# Mutating a minibinder against a NO VEIN C-terminal domain-containing protein

The target is a bacterial Protein NO VEIN C-terminal domain-containing protein.

Target sequence: MKDPLDGLSVGALLNLHGQILARLREAKVLRSENNPAGDYTEWLLVQKLGLRLEPNSSKGFDAIDANGERIQIKGRRVTSRNTSRQLSVIRQLEEQPFDWLLAVIFDENWKVLRAMKLPWAAVTRYSTYRRHVNGHVLILRDHLLDDPSVQDITAQLSED

Starting binder: MHFDEDFENNREFLILLAEYYRERMREVGMPPEYVERPYQELLQMADEVDDNMPEDEFERLIDALERKYEGEIAEFERRRRQ

Here is the predicted structure of the unmutated complex.
Amino acid sequence: MKDPLDGLSVGALLNLHGQILARLREAKVLRSENNPAGDYTEWLLVQKLGLRLEPNSSKGFDAIDANGERIQIKGRRVTSRNTSRQLSVIRQLEEQPFDWLLAVIFDENWKVLRAMKLPWAAVTRYSTYRRHVNGHVLILRDHLLDDPSVQDITAQLSED
Amino acid sequence: MHFDEDFENNREFLILLAEYYRERMREVGMPPEYVERPYQELLQMADEVDDNMPEDEFERLIDALERKYEGEIAEFERRRRQ
Repeated sequence: MKDPLDGLSVGALLNLHGQILARLREAKVLRSENNPAGDYTEWLLVQKLGLRLEPNSSKGFDAIDANGERIQIKGRRVTSRNTSRQLSVIRQLEEQPFDWLLAVIFDENWKVLRAMKLPWAAVTRYSTYRRHVNGHVLILRDHLLDDPSVQDITAQLSED
Repeated sequence: MHFDEDFENNREFLILLAEYYRERMREVGMPPEYVERPYQELLQMADEVDDNMPEDEFERLIDALERKYEGEIAEFERRRRQ
């Protein structure tokens, strides 16, 4: 198969990039202007786990699962330029705004490297409060799976 | 002051830390020359930091910087009460 990008000018590549984003928005995969990892994570979890997304972002959680439990969703794409698995800041963790965190790490090609389901108590145990960002930071290290309350959900998000 | 910020990499994390402590030190009344030194030090660290450094190494760096600057603020406040 020939490279579909071969021979394209810088301007043509930028135009194609815009068309790709428009198509992904049309398919309802992307919902924001600047958060494709977060948007794709939400889309993927709805598709694979049947979550019901919460439209009101001020509620402190992103979705409800089939049992009515509150779900916070975090997704991050790692690349050769930035290999960190540090998730975006978790706000007001002490208020117990969710029952579970679903966290997904994608590789550069958007394949799932690791996905975990953590109860609120485990998020509290393994995250660190940082004053300058006013929230808790959790690094999704593989050894979190040594805690029996933490579930590896990678296979569920990988087809078959 | 409430800093409700997010970040994409270690560089941005350190820049936010620099801005946070500059504002904190100004708020407690530290002289401008004492405020500017930590700010420039943190910006230089942000300029040089490896976004791929081991996670535990970066966490230890941040812990140490927090202890350092919280300690400087606390010492300044202690002296002012005297």

All structures and binding effects here are predicted; none are measured.

## N9S and N52Y

Binder Asn9 grazes target Asn82, while Asn52 hydrogen-bonds to target Thr83 and the Ser80 and Thr83 backbone. What do serine and tyrosine do here?

The mutant ranks lower. Tyr52 rests against target Ser80 and Arg81, and the binder shifts. Packing probably cannot replace the lost hydrogen bonds.

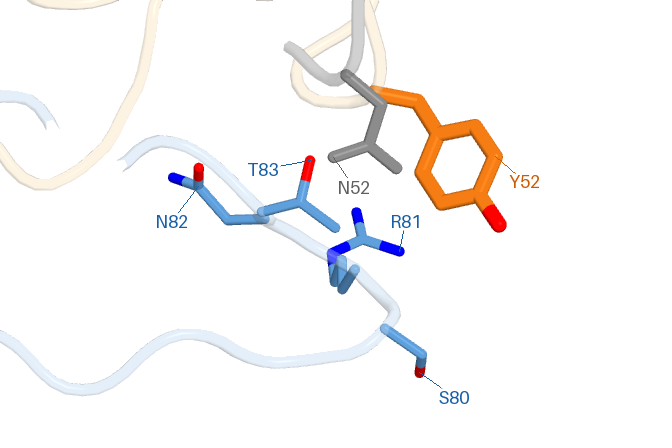
N52Y beside target Ser80 to Thr83, with the old side chain gray, the new orange and target residues blue. Only one of the repeated predictions is pictured each time, with dashes for its possible hydrogen bonds; the text goes by what most predictions agree on, which may be fewer bonds.

## E55L and I62E

Binder Glu55 hydrogen-bonds to target Ser84 and the Arg85 backbone and touches Ile139; Ile62 lies against target Arg130. Can these positions trade polarity?

Predicted binding is far weaker, with no reliable pose. Leucine's inability to accept those hydrogen bonds is one plausible cause.

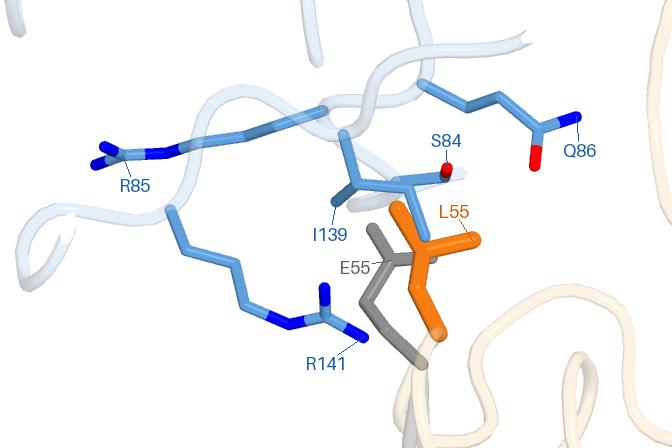
E55L overlaid on the parent pose near target Ser84, Arg85 and Ile139.

## D51N and E55D

Binder Asp51 brushes target Arg81 and Asn82, and Glu55 bonds to target Ser84 and Arg85. What follows from neutralizing one acid and shortening the other?

The mutant outperforms in silico and becomes the parent sequence. Asp55 keeps the same contacts, and Asn51 also brushes target Thr83. A shorter acid may hold its bonds with less flexibility, though neither mutation is tested alone.

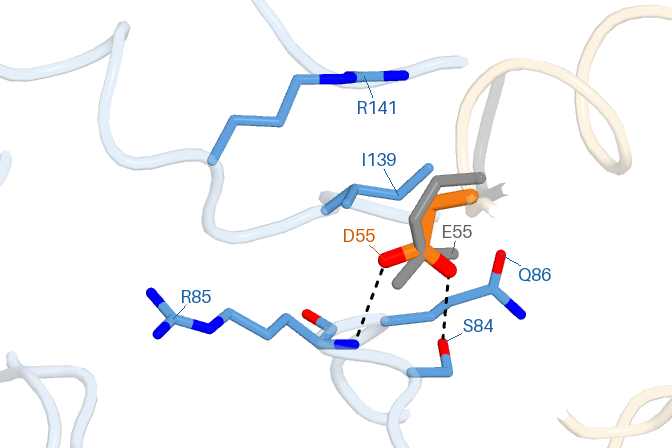
E55D beside target Ser84, Arg85 and Ile139.

## L17M and I62L

Binder Leu17 leans on target His132, and Ile62 on target Arg130. Does their exact shape matter?

The pair is predicted to be neutral, so the parent sequence stays. Both contacts survive a shift in pose, suggesting that similar hydrophobic residues suffice.

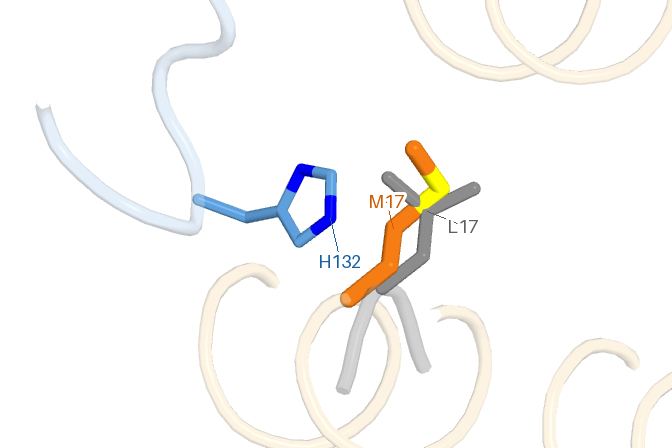
L17M beside target His132.

## N9F and D56E

Binder Asn9 skims target Asn82, and Asp56 forms a salt bridge with target Arg141. How do larger side chains fare?

The mutant is less likely to bind, by the model. Phe9 reaches target Gln86, but the binder moves and Glu56 loses the bridge. Binder Glu8 and Asn52 also lose hydrogen bonds to target Asn82, perhaps adding to the cost.

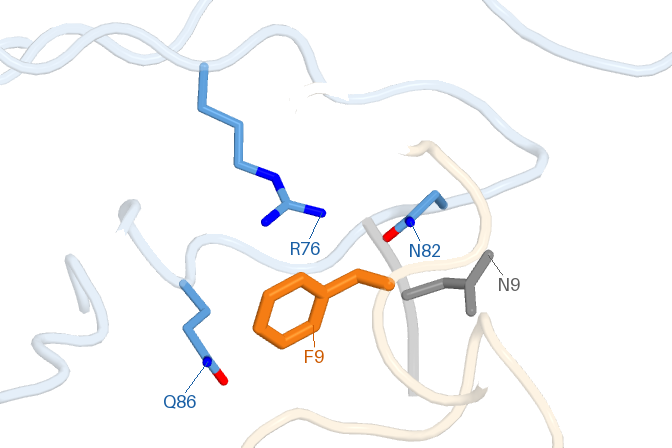
N9F beside target Arg76, Asn82 and Gln86.

## N52L and E66R

Binder Asn52 hydrogen-bonds to target Ser80, Asn82 and Thr83, while Glu66 pairs with target Arg130. What do leucine and a reversed charge bring?

The mutant ranks far lower, and the model cannot place it confidently. Leucine's side chain makes no hydrogen bonds, and Arg66 would likely repel target Arg130; either could be responsible.

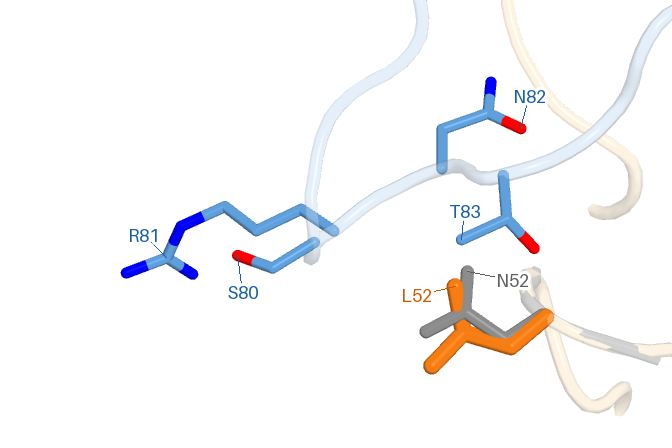
N52L overlaid on the parent pose near target Ser80 to Thr83.

## N51G and D55V

Binder Asn51 lightly touches target Arg81 to Thr83; Asp55 bonds to target Ser84 and Arg85 beside Ile139. Will glycine and valine serve?

The pair is predicted to be strongly deleterious. Gly51 keeps its light contacts, but Val55 retains only target Ile139, pointing to the missing hydrogen bonds as the likelier cause.

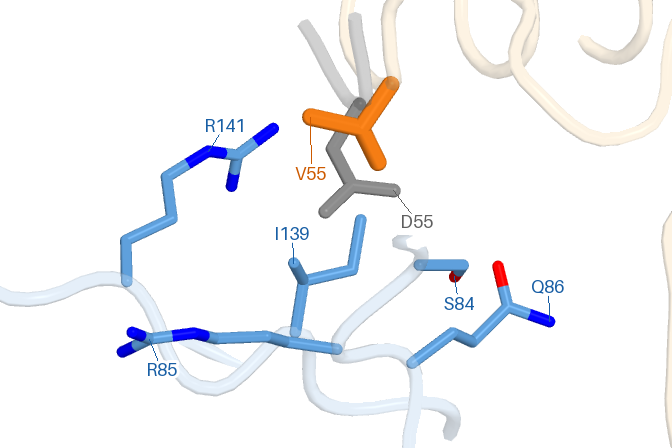
D55V beside target Ser84, Arg85 and Ile139.

## E5R and N51W

Binder Glu5 just reaches target Val89, and Asn51 skims target Arg81 to Thr83. What happens with arginine and tryptophan?

The ranking hardly moves. Arg5 bonds to target Arg91 through its own backbone, and Trp51 makes only glancing contact, so neither side chain seems important.

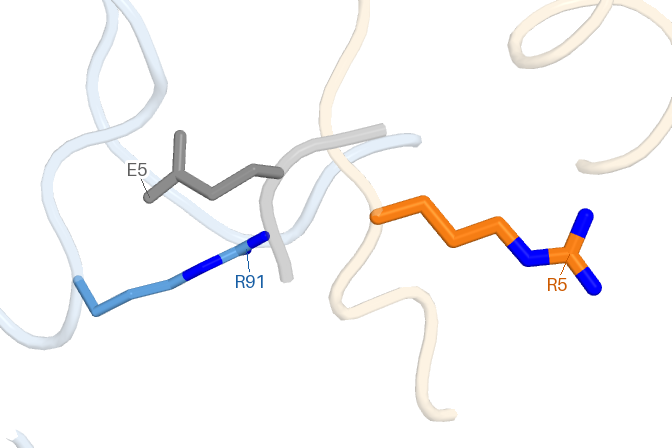
E5R near target Arg91, with the old binder overlaid on the new pose.

## N51H and D55N

Binder Asn51 sits loosely by target Arg81, and Asp55 bonds to target Ser84 and Arg85. How do histidine and an uncharged amide compare?

This mutant underperforms in silico. Yet Asn55 keeps both hydrogen bonds, and His51 adds one to the target Arg81 backbone. The lost negative charge may matter on this arginine-rich surface.

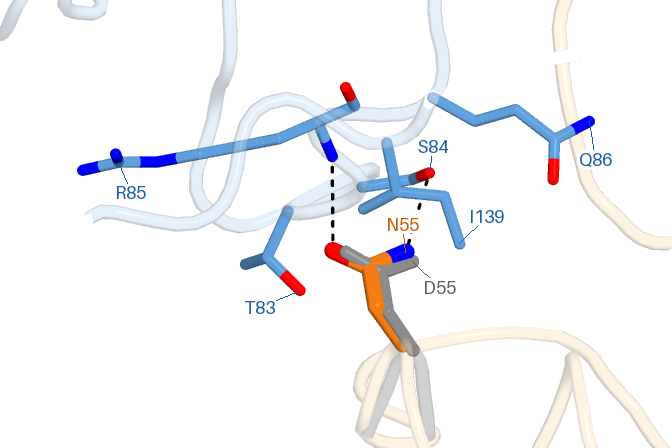
D55N beside target Ser84, Arg85 and Ile139.

## F7L and E59V

Binder Phe7 covers target Gln86, Val89 and Val133, and Glu59 pairs with target Arg141. What do leucine and valine make of these sites?

Predicted binding is weaker. Leu7 keeps only target Val133, and Val59 merely grazes its neighbors. Losing a long polar side chain at 59 may be the cost, though the mutations are not separated.

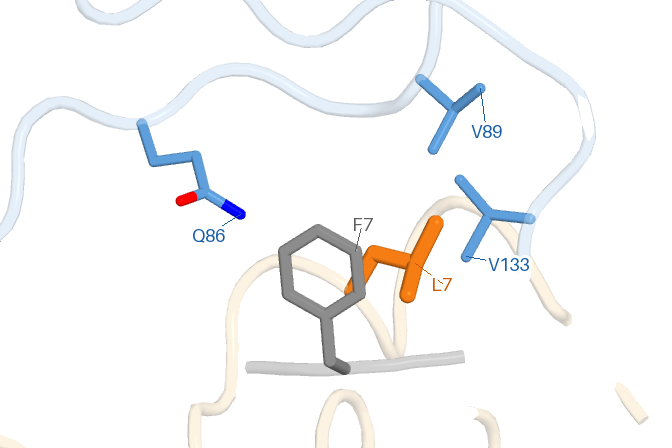
F7L beside target Gln86, Val89 and Val133.

## D4Q and E8W

Binder Asp4 and Glu8 use their backbones to bond to target Arg91 and Asn82, respectively. What changes with glutamine and tryptophan?

The mutant ranks about level. Both bonds disappear, and Trp8 settles on target Val89 and Val133, taking the latter from binder Phe7. Gains and losses may cancel.

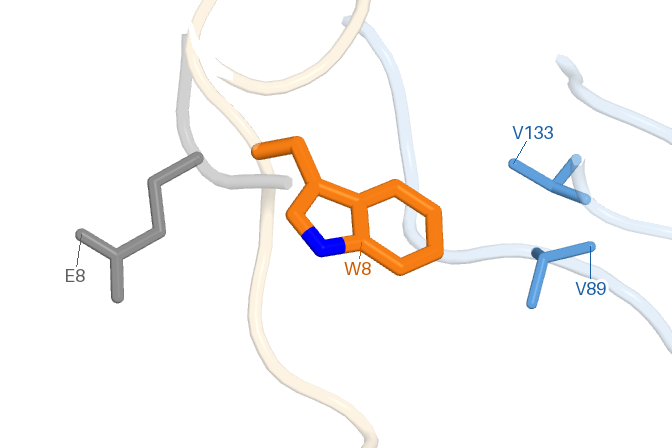
E8W beside target Val89 and Val133.

## F7P and E41F

Binder Phe7 contacts target Gln86, Val89 and Val133, whereas Glu41 has no lasting target contact. What is the effect of proline and phenylalanine?

The pair is predicted to be beneficial and is carried into the parent sequence. Pro7 touches only target Val133, and Phe41 stays off the interface. Binder Glu8 gains a backbone bond to target Arg76, and Phe13 reaches target Val137. Proline may stiffen the loop, but Phe41 could contribute indirectly.

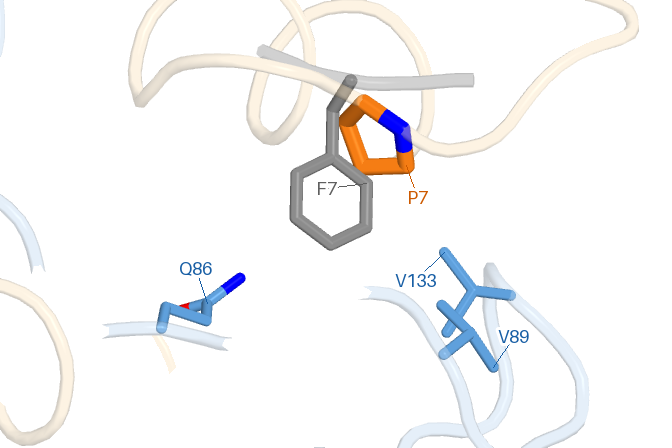
F7P beside target Gln86, Val89 and Val133.

## M1V and E5Y

Neither binder Met1 nor Glu5 holds a steady target contact. Do valine and tyrosine alter anything?

Predicted binding is essentially unchanged. Val1 brushes target Arg131, and Tyr5 target Arg91 and Val133, probably too lightly to count.

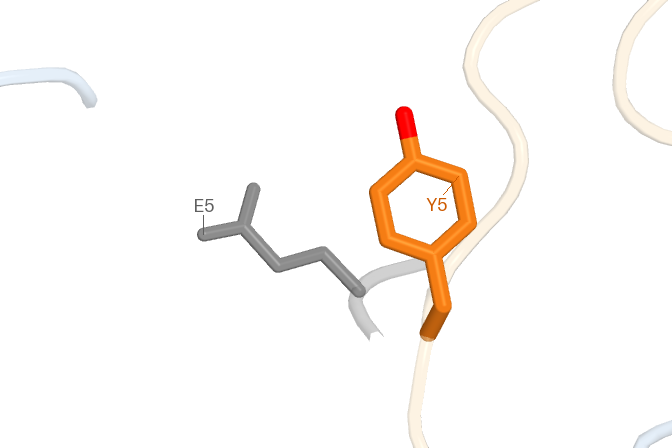
E5Y, with no target residue close enough to draw.

## E8D and R24K

Binder Glu8 bonds through its backbone to target Arg76 and Asn82, while Arg24 sits near the like-charged target Arg131. What do shorter replacements of the same charge do?

They are predicted to be neutral. Asp8 keeps the backbone bonds and Lys24 keeps the like-charge pairing, which may explain the tie.

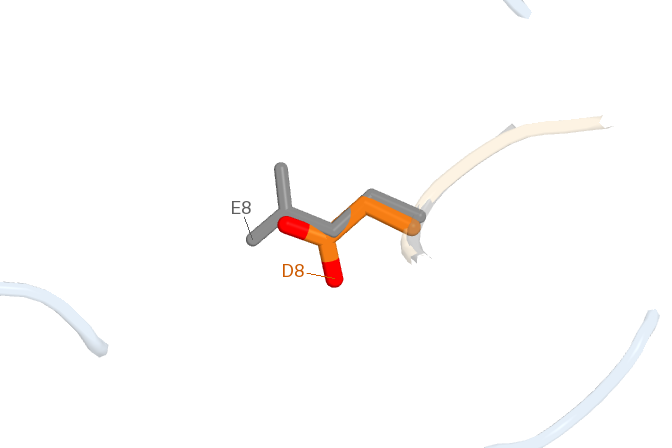
E8D, with no target residue near enough to show.

## D55Y and E70S

Binder Asp55 bonds to target Ser84 and Arg85, and Glu70 forms a salt bridge with target Arg131. Can hydroxyl-bearing residues stand in?

The mutant is far less likely to bind, by the model, and finds no dependable pose. Both charges vanish, and tyrosine is probably too bulky for aspartate's site.

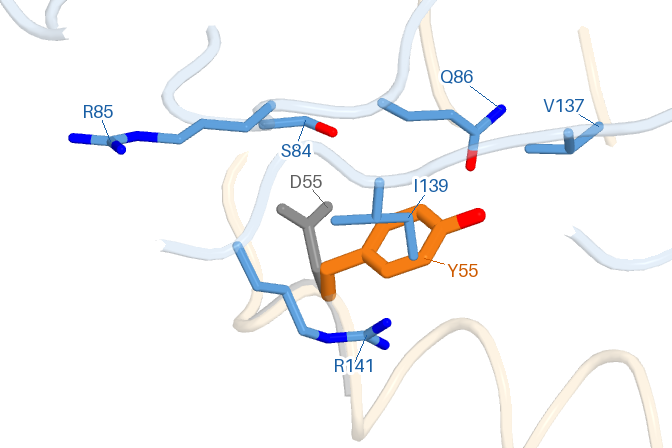
D55Y overlaid on the parent pose near target Ser84, Arg85 and Ile139.

## E59Q and I62M

Binder Glu59 pairs with target Arg141 and touches Ile139; Ile62 rests on target Arg130. How do glutamine and methionine perform?

They match the parent sequence in silico. Met62 makes only light contact, while Gln59 still touches target Ile139 and hydrogen-bonds to target Gln86 and Arg130, possibly offsetting the lost salt bridge.

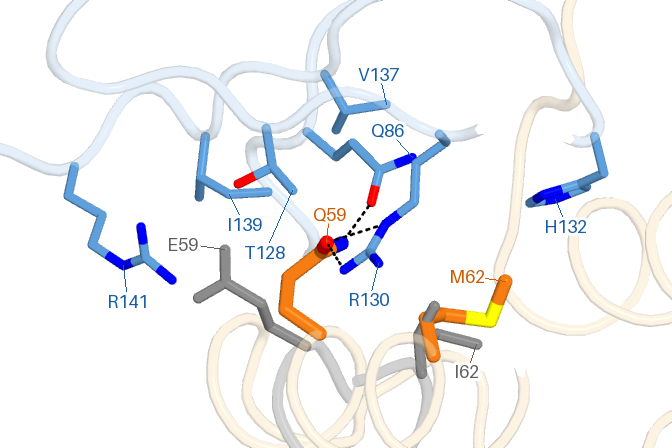
E59Q and I62M near target Gln86, Arg130, His132, Ile139 and Arg141.

## R24K and Q44R

Binder Arg24 neighbors target Arg131, and Gln44 makes no steady target contact. Do lysine and arginine make a difference?

The mutant ranks about the same. Lys24 remains a positive charge near target Arg131, and Arg44 stays off the interface, so little seems to change at either site.

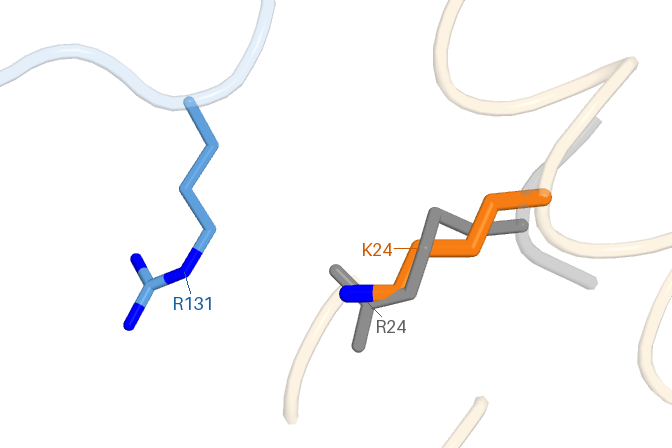
R24K beside target Arg131.

## The resulting design

The best design carries F7P, E41F, D51N and E55D. It ranks far higher than the start, with a confidently predicted interface.

Final binder: MHFDEDPENNREFLILLAEYYRERMREVGMPPEYVERPYQFLLQMADEVDNNMPDDEFERLIDALERKYEGEIAEFERRRRQ

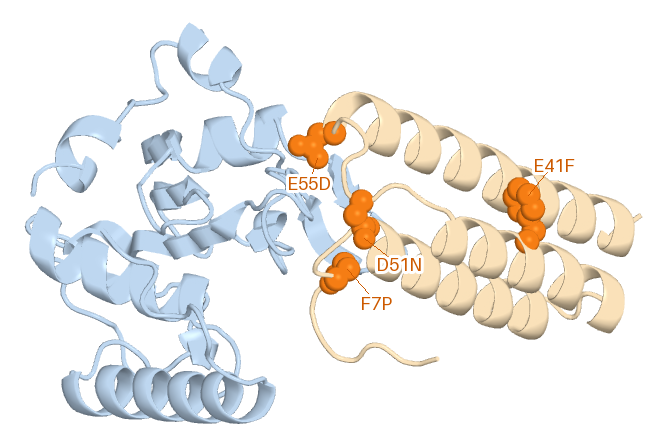
The final complex, with the target pale blue, the binder pale orange and mutated side chains as orange spheres.

## What the target wants

The predictions favor small polar side chains against the target loop from Ser80 to Arg85: asparagine at binder position 52 and aspartate at 55. Every mutant that replaces Asn52 or removes the acid at 55 ranks lower, although each carries another mutation. Avoid hydrophobic or aromatic residues at both.

They also favor acids facing the target's arginines: binder Asp56 and Glu59 at Arg141, Asp63 and Glu66 at Arg130, and Glu66 and Glu70 at Arg131. Glutamine appears acceptable at 59, but valine there and a reversed charge at 66 look risky.

Nonpolar packing completes the modelled interface, with binder Phe13, Leu17 and Tyr20 around target His132, Ile62 on Arg130 and Pro7 on Val133. Similar hydrophobic residues appear tolerated at 17 and 62, while binder positions 1, 4, 5 and 8 accept the changes tried with little predicted effect.